# Mutating an antibody Fv against an acyl carrier protein

The target is an acyl carrier protein from Actinomycetes: MSTDTIEAVRGVVAQHAALERDPATLAPDDDLFDAGMTSHRSVNLMMALEEELDVEFPDSALTRETFTSLRSIATAVDQVRG

The starting Fv, with heavy (HC) and light (LC) chains each numbered sequentially: VH: DVQLQESGPSLVKPSQTLSLTCSVTGDSITDDYYSWIRKFPGNRLEYMGYVRLDGITYYNPSLKSRISITRDTSKNQYYLDLNSVTTEDTATYYCANGSKGYWGQGTLVTVSA VL: DIVLTQSPATLSVTPGNSVSLSCRASQSVNTFVHWYQQKSHESPRLLIKYADYRASGIPSRFRGRGRGTRFRLSINSVETEDFGMYFCQQLRGNPFTFGGGTKLEIK

Folding the sequences together gives this model.
Amino acid sequence: MSTDTIEAVRGVVAQHAALERDPATLAPDDDLFDAGMTSHRSVNLMMALEEELDVEFPDSALTRETFTSLRSIATAVDQVRG
Amino acid sequence: DVQLQESGPSLVKPSQTLSLTCSVTGDSITDDYYSWIRKFPGNRLEYMGYVRLDGITYYNPSLKSRISITRDTSKNQYYLDLNSVTTEDTATYYCANGSKGYWGQGTLVTVSA
Amino acid sequence: DIVLTQSPATLSVTPGNSVSLSCRASQSVNTFVHWYQQKSHESPRLLIKYADYRASGIPSRFRGRGRGTRFRLSINSVETEDFGMYFCQQLRGNPFTFGGGTKLEIK
């Protein structure tokens, strides 16, 4: 598990996801769709993650499962960084 | 559990358009990408394309001039149109959920005069 | 296109023995590989996702490993229900592609 990646993701979420809840209050496994994540917001967040973290996601990563939590997003980031 | 069901004709004449429907239950087609895949005689699988959760489509370049994938989110269905078919398009056609790996039962489409 | 080469094309095995199936990619796909089983007259069934995670309901005798360009599917103590076709798929690069398959058959 990469705590650094989860915190980097938290920062991008705070800037770009427009959630109803302060991302600083989210535990790594908290359900983001309960906090206002949507399919449209997840696409925008993926693009922000690519730019801010200098990664490239395959379209196969663009799923509700990936964007369910800070941890699941961080896992996807780590997968594409290799 | 996600269930997918292909429907459409089993016989299509050359030069016509092959049109198939995939009906999805147990998941919203806006939560994942959804695919069309075909299996030729001889067990070769070809990925034809997908529609993303946001509605953007991808088509295999080998088919790009002939293929269209669309969806109707209110019916939770998505569709394949393949134009100008030839006998080389004879295959079993599958629809499939992207990340969870559920496939429909498949439908054999024969292209014959 | 990213080419996936599966070997062997056919693998004959006596039930109870263990086997390993190979999938090689023409360029790195990181861990973005799935493995499917397809029995006669059935649709493909997902066995392994992302190289080494068993899909829900898949017996523990199925194990995946690999990263980059080399991937393996192991089946410990093959059962009679395991005979059929096995395909790998990469989901890293478009178009997503499949291997040519390995036929697992009774010896």

Nothing here was measured: all structures and outcomes are computer predictions.

## 1. What does HC Y50R do to the starting design?

Predicted binding is much weaker. HC Tyr50, in CDR-H2, lies against target Asp59 and hydrogen-bonds to it. Arginine might seem a natural partner for that acid, but the mutant has no reliable docking position. The site may need the ring and hydroxyl more than a charge.

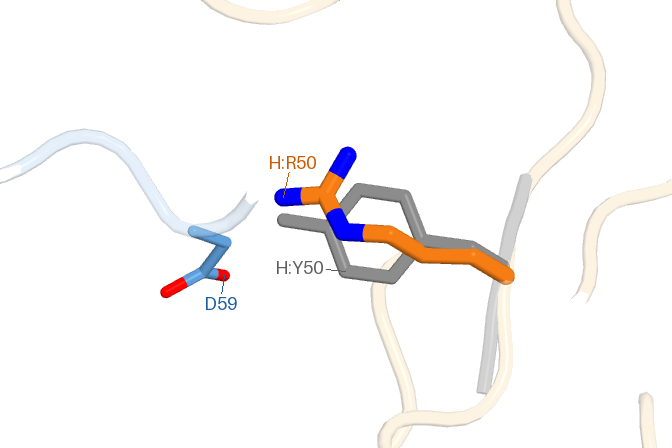
HC Y50R overlaid on the starting pose near target Asp59, with the old side chain gray, the new one orange and target residues blue. These views use one predicted model apiece and draw its polar contacts as dashes; the text goes by what most predictions agree on, which may be fewer bonds.

## 2. How does HC D32N/Y33F/L53M fare?

It is superior by the score and becomes the reference. In CDR-H1, Asn32 rests on target Thr63 as aspartate did, while Phe33 keeps target Ser60 but lets go of Thr63. Met53, in CDR-H2, covers target Ser39, Leu62 and Thr63 just as leucine did. Shedding a charge and a hydroxyl may make these loops easier to bury, though this mutant isolates neither effect.

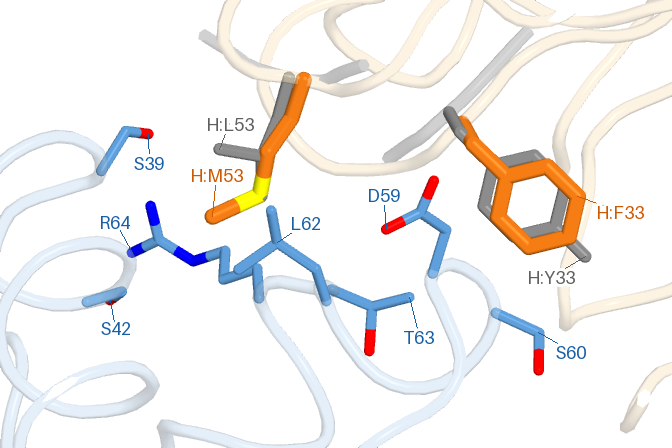
HC L53M and Y33F beside target Ser39, Ser60, Leu62 and Thr63.

## 3. What follows from HC F33Y/Y50W with LC S28A/L91M?

The predicted effect is strongly negative. HC Tyr33 still meets target Ser60, and HC Trp50 lies on target Asp59 and Ser60 but loses the hydrogen bond. In CDR-L3, Met91 lacks leucine's backbone hydrogen bond to Ser60, while LC position 28 stays clear of the target. The Fv shifts, perhaps pushed by the bulkier ring, and gives up contacts with target Ser39 and Val43.

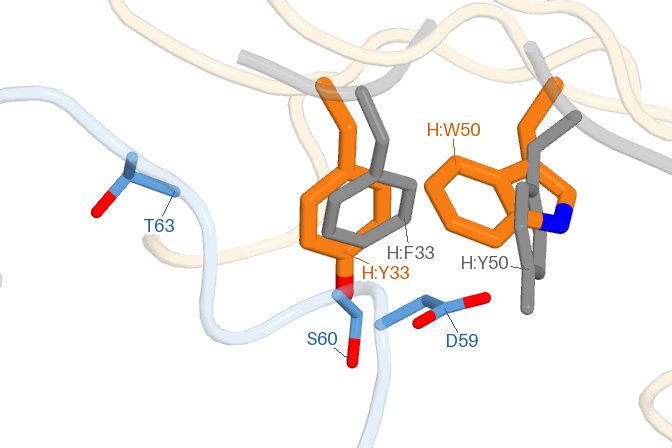
HC F33Y/Y50W beside target Asp59, Ser60 and Thr63.

## 4. And HC D31Q/R52G with LC N30T?

This mutant is far less likely to bind, by the model, and its placement is uncertain. In the reference, HC Asp31 lies against target Arg64, HC Arg52 forms a salt bridge with target Asp59, and LC Asn30 hydrogen-bonds to the backbone of target Gly82. Glycine cannot make that salt bridge, a plausible but unisolated cause.

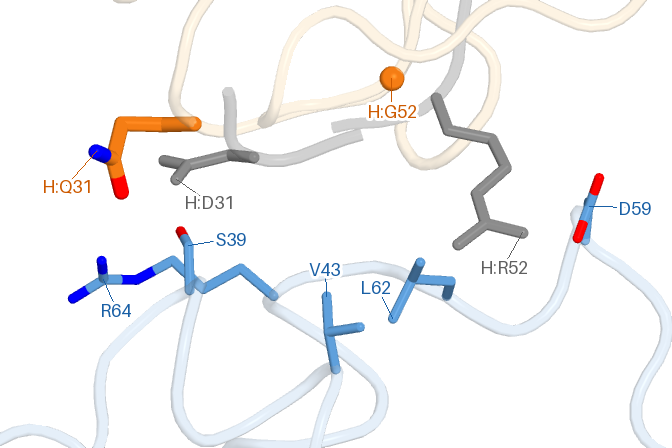
HC D31Q/R52G overlaid on the reference pose near target Asp59 and Arg64.

## 5. What about HC T30R with LC S28A/F96Y?

The score is essentially unchanged, and the reference stays. HC position 30 hydrogen-bonds to target Ser39 through its backbone, which arginine can do as well as threonine. LC Ala28 remains out of contact. LC Tyr96, in CDR-L3, still sits on target Ser60 and adds a hydrogen bond to its backbone, with no net gain for the set.

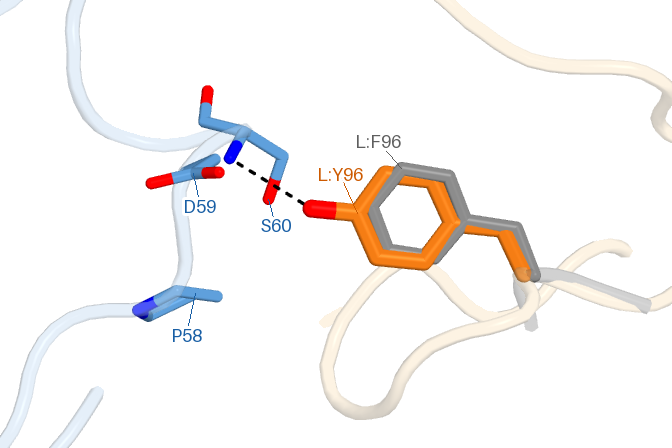
LC F96Y beside target Pro58, Asp59 and Ser60.

## 6. How does the model rate HC M53R/S99V with LC Y50H?

The set is computed to be highly unfavorable, with no dependable pose. HC Ser99 in CDR-H3 and LC Tyr50 in CDR-L2 only graze the target in the reference, whereas HC Met53 nestles against target Ser39, Leu62 and Thr63. Forcing a charge onto that uncharged patch is a likely problem.

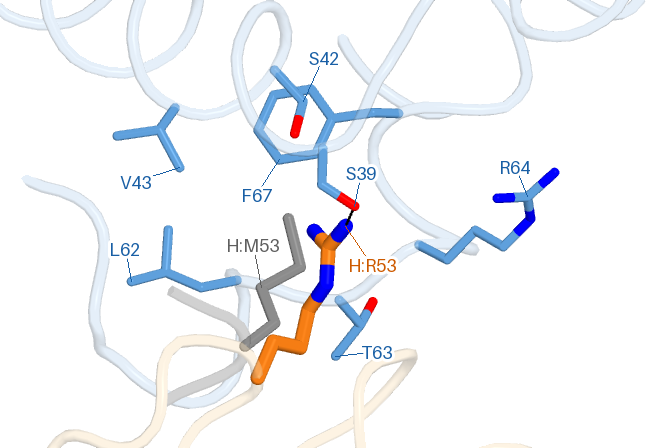
HC M53R among target Ser39, Val43, Leu62 and Thr63.

## 7. What happens with HC D31V/S99D/K100S and LC Y50A?

Predicted binding becomes much weaker, and the pose moves. HC Val31 keeps the backbone hydrogen bond and packing with target Arg64, and LC Ala50 still brushes target Gln79. In CDR-H3, however, Asp99 brings a negative charge close to target Glu65 just as the neighboring Lys100 is removed. Repulsion may therefore contribute.

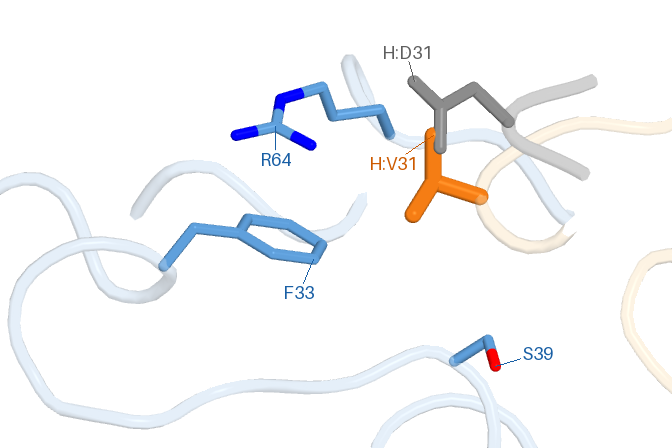
HC D31V beside target Phe33, Ser39 and Arg64.

## 8. Where does HC T30H/R52H with LC F32M land?

It is far inferior by the score and cannot be placed with confidence. Histidine is shorter than HC Arg52 and mostly neutral, so it probably cannot sustain the salt bridge to target Asp59. Methionine removes the CDR-L1 ring covering target Pro58, Gln79 and Val80. Either loss could outweigh the change at HC position 30, which had bonded through its backbone.

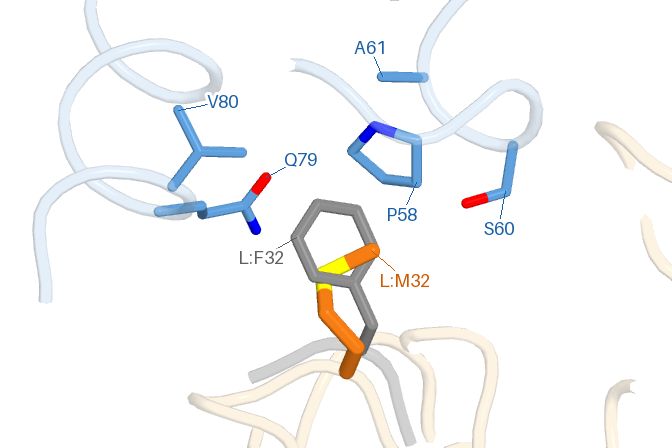
LC F32M overlaid on the reference pose near target Pro58, Gln79 and Val80.

## 9. What is the effect of HC M53L/Y58R with LC T31V/R92N?

The predicted effect is positive, and these mutations are carried forward. HC Tyr58, in CDR-H2, had no lasting contact, but Arg58 forms a salt bridge with target Asp59. LC Val31 settles against target Gln79, which threonine only skimmed, and LC Arg67 in the framework now reaches target Gly82. The restored HC Leu53 covers the same patch, while LC Asn92 eases off target Pro58. The new ion pair and closer packing are plausible contributors.

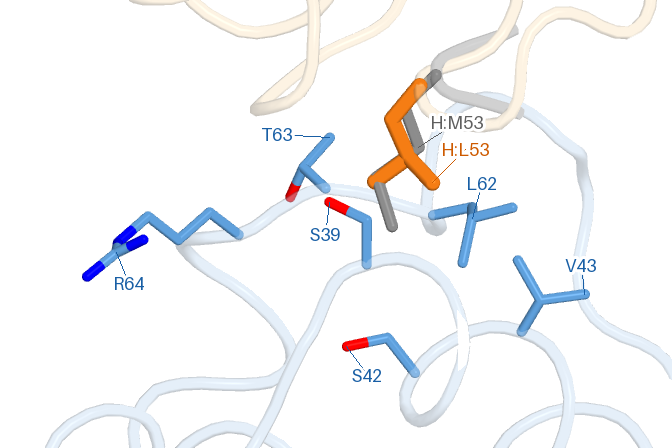
HC M53L beside target Ser39, Leu62 and Thr63.

## 10. How does HC D31K/Y50D with LC N30E compare?

The model makes it much less likely to bind and finds no convincing pose. HC Asp31 has a salt bridge with target Arg64 in the current reference, so lysine would face a like charge. HC Asp50 would likewise face target Asp59, and both pairs probably repel. LC Asn30 had been only marginally in touch with the target.

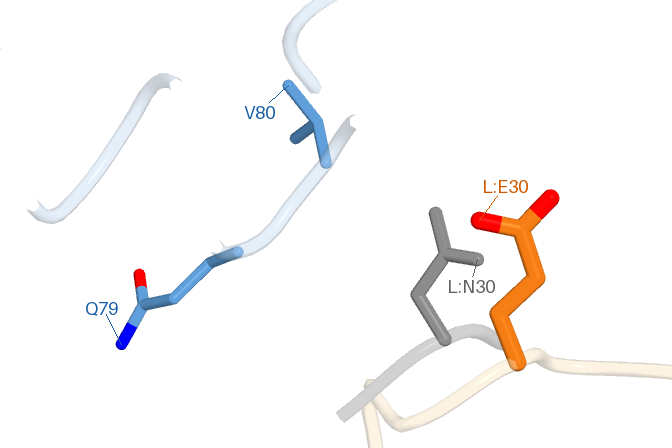
LC N30E overlaid on the reference pose near target Gln79 and Val80.

## 11. What comes of HC F33W/R52P with LC F32L?

This combination is computed to be very unfavorable, and no trustworthy complex emerges. Proline removes the positive charge paired with target Asp59 and may distort CDR-H2. Tryptophan could crowd target Ser60, while leucine offers target Pro58 and Val80 less surface than phenylalanine. Their separate costs are unknown.

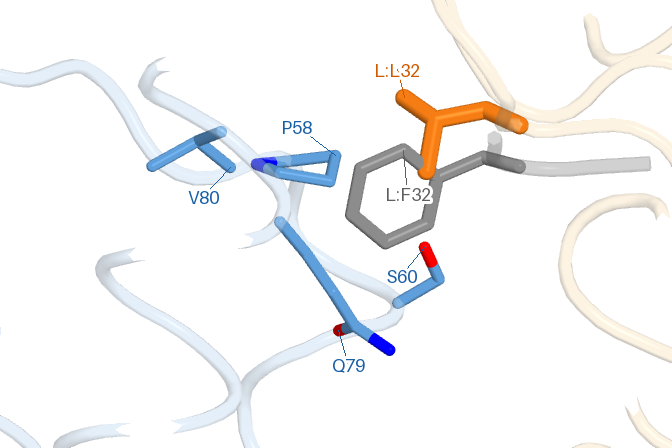
LC F32L overlaid on the reference pose near target Pro58 and Val80.

## 12. What does HC R52K do alone?

Predicted binding is far weaker. Lysine keeps both the packing and the salt bridge with target Asp59, so the contacts do not explain the drop. Arginine's flat guanidinium group may supply a geometry that charge alone cannot, which would also fit the glycine, histidine and proline mutants.

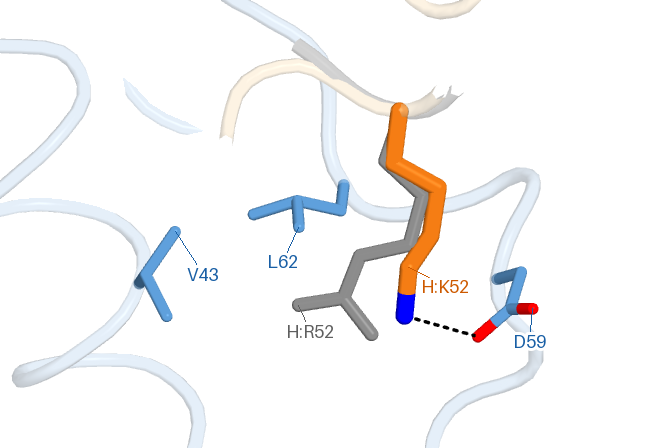
HC R52K beside target Val43, Asp59 and Leu62.

## 13. What does LC L91Q do alone?

The predicted effect is neutral, so leucine stays. Glutamine preserves the packing and backbone hydrogen bond with target Ser60. This position seems to accept a polar side chain of similar size when the backbone stays in place.

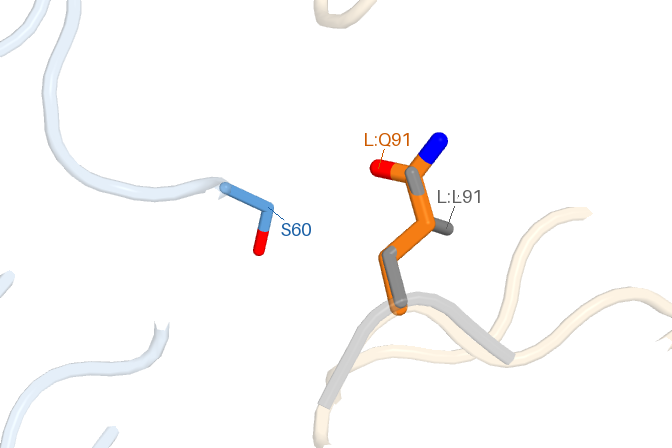
LC L91Q beside target Ser60.

## 14. And HC F33Y/Y50R/L53R with LC L91D?

The mutant is greatly inferior by the score, with no settled binding mode. It includes HC Y50R, which was damaging by itself, and again puts arginine where the target offers Ser39, Leu62 and Thr63. LC Asp91 and HC Tyr33 add a charge and a hydroxyl at positions facing target Ser60, but their share cannot be separated.

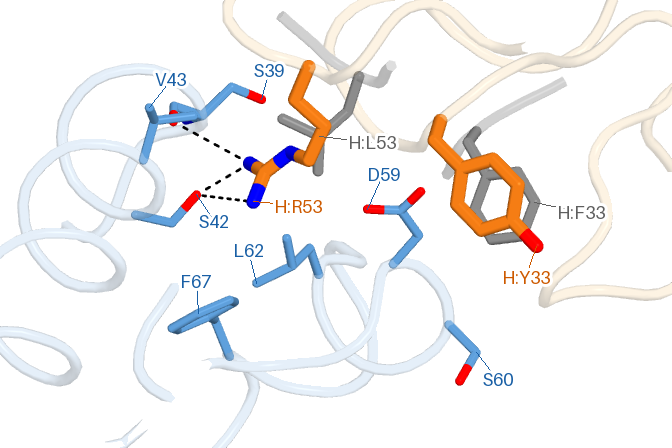
HC L53R and F33Y among target Ser39, Asp59, Ser60 and Leu62.

## 15. How does HC F33V with LC N30Q/Y53F fare?

By the model, it is much less likely to bind. HC Phe33 pressed against target Ser60, whereas the smaller valine merely skims target Asp59, Ser60 and Leu62. LC Gln30 gains packing on target Val80, and LC position 53 stays at the fringe near target Gln79. A gap left by the HC ring is the likeliest explanation.

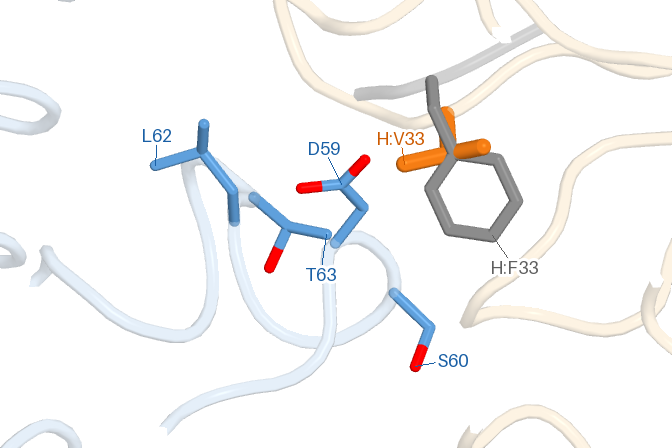
HC F33V beside target Asp59, Ser60, Leu62 and Thr63.

## 16. What about HC F33Y by itself?

It is computed to be unfavorable. Tyrosine keeps target Ser60 and regains target Thr63, yet the extra contact does not help. Its hydroxyl may be partly buried without a hydrogen-bond partner. This suggests that Y33F contributed to the gain in mutant 2.

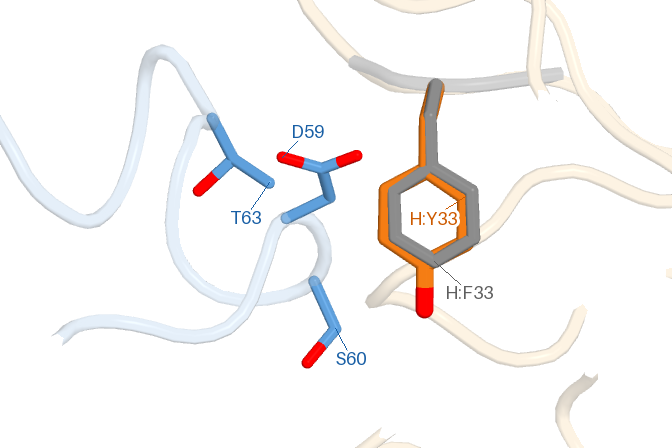
HC F33Y beside target Asp59, Ser60 and Thr63.

## 17. What is the effect of LC Y50T?

Predicted binding is stronger, and this mutant becomes the reference. The CDR-L2 tyrosine only brushed target Ser60 and Gln79, and threonine keeps just the faint touch on Gln79. The contacts offer no clear reason, though removing an underused ring may let its neighbors settle. Histidine and alanine appeared here only alongside other mutations, so they cannot test that idea.

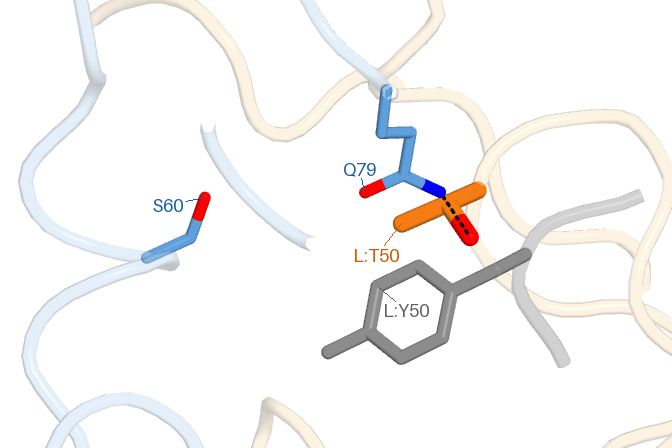
LC Y50T beside target Ser60 and Gln79.

## 18. What follows from HC L53M/G101A with LC L91Q?

The predicted effect is sharply negative. HC Met53 and LC Gln91 retain their predecessors' contacts, and HC position 101 stays off the target, so the contacts reveal no cause. Since the other mutations were tolerated earlier, suspicion falls on G101A, which may restrict the CDR-H3 backbone, although it is never tested alone.

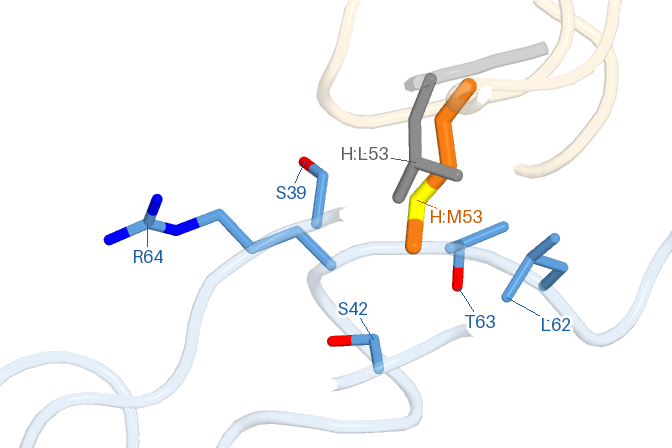
HC L53M beside target Ser39, Leu62 and Thr63.

## Which design comes out on top?

Mutant 17 is the best, far superior to the start by the score and with a confidently modelled interface. It carries HC D32N/Y33F/Y58R and LC T31V/Y50T/R92N.

Its sequence is: VH: DVQLQESGPSLVKPSQTLSLTCSVTGDSITDNFYSWIRKFPGNRLEYMGYVRLDGITRYNPSLKSRISITRDTSKNQYYLDLNSVTTEDTATYYCANGSKGYWGQGTLVTVSA VL: DIVLTQSPATLSVTPGNSVSLSCRASQSVNVFVHWYQQKSHESPRLLIKTADYRASGIPSRFRGRGRGTRFRLSINSVETEDFGMYFCQQLNGNPFTFGGGTKLEIK

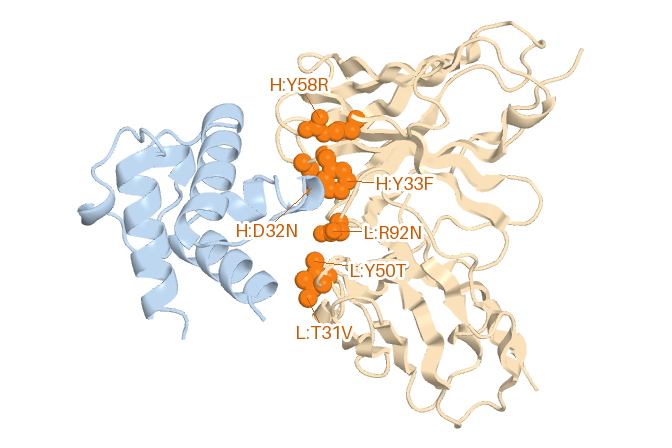
The final complex, with the target pale blue, the binder pale orange and side chains that differ from the start as orange spheres.

## What does this target want from a binder?

The predictions favor an interface centered on target Asp59 and Ser60, at the start of a short helix. Asp59 is best met by HC Tyr50 for a hydrogen bond and by HC Arg52 and Arg58 for salt bridges. Ser60 is enclosed by HC Phe33, LC Phe96 and LC Leu91, whose backbone hydrogen bond also survives with glutamine.

Around this core, the favored designs place leucine or methionine at HC position 53 against target Ser39, Leu62 and Thr63, and HC Asp31 against target Arg64. LC Val31 and Phe32 provide nonpolar cover for target Pro58, Gln79 and Val80, and threonine is preferred to tyrosine at LC position 50.

The clearest predicted penalties come from arginine at HC position 50, lysine at 52 and tyrosine at 33. Combined mutants also caution against a charge at HC position 53, like charges facing target Asp59, Arg64 or Glu65, and replacing LC Phe32 or HC Gly101.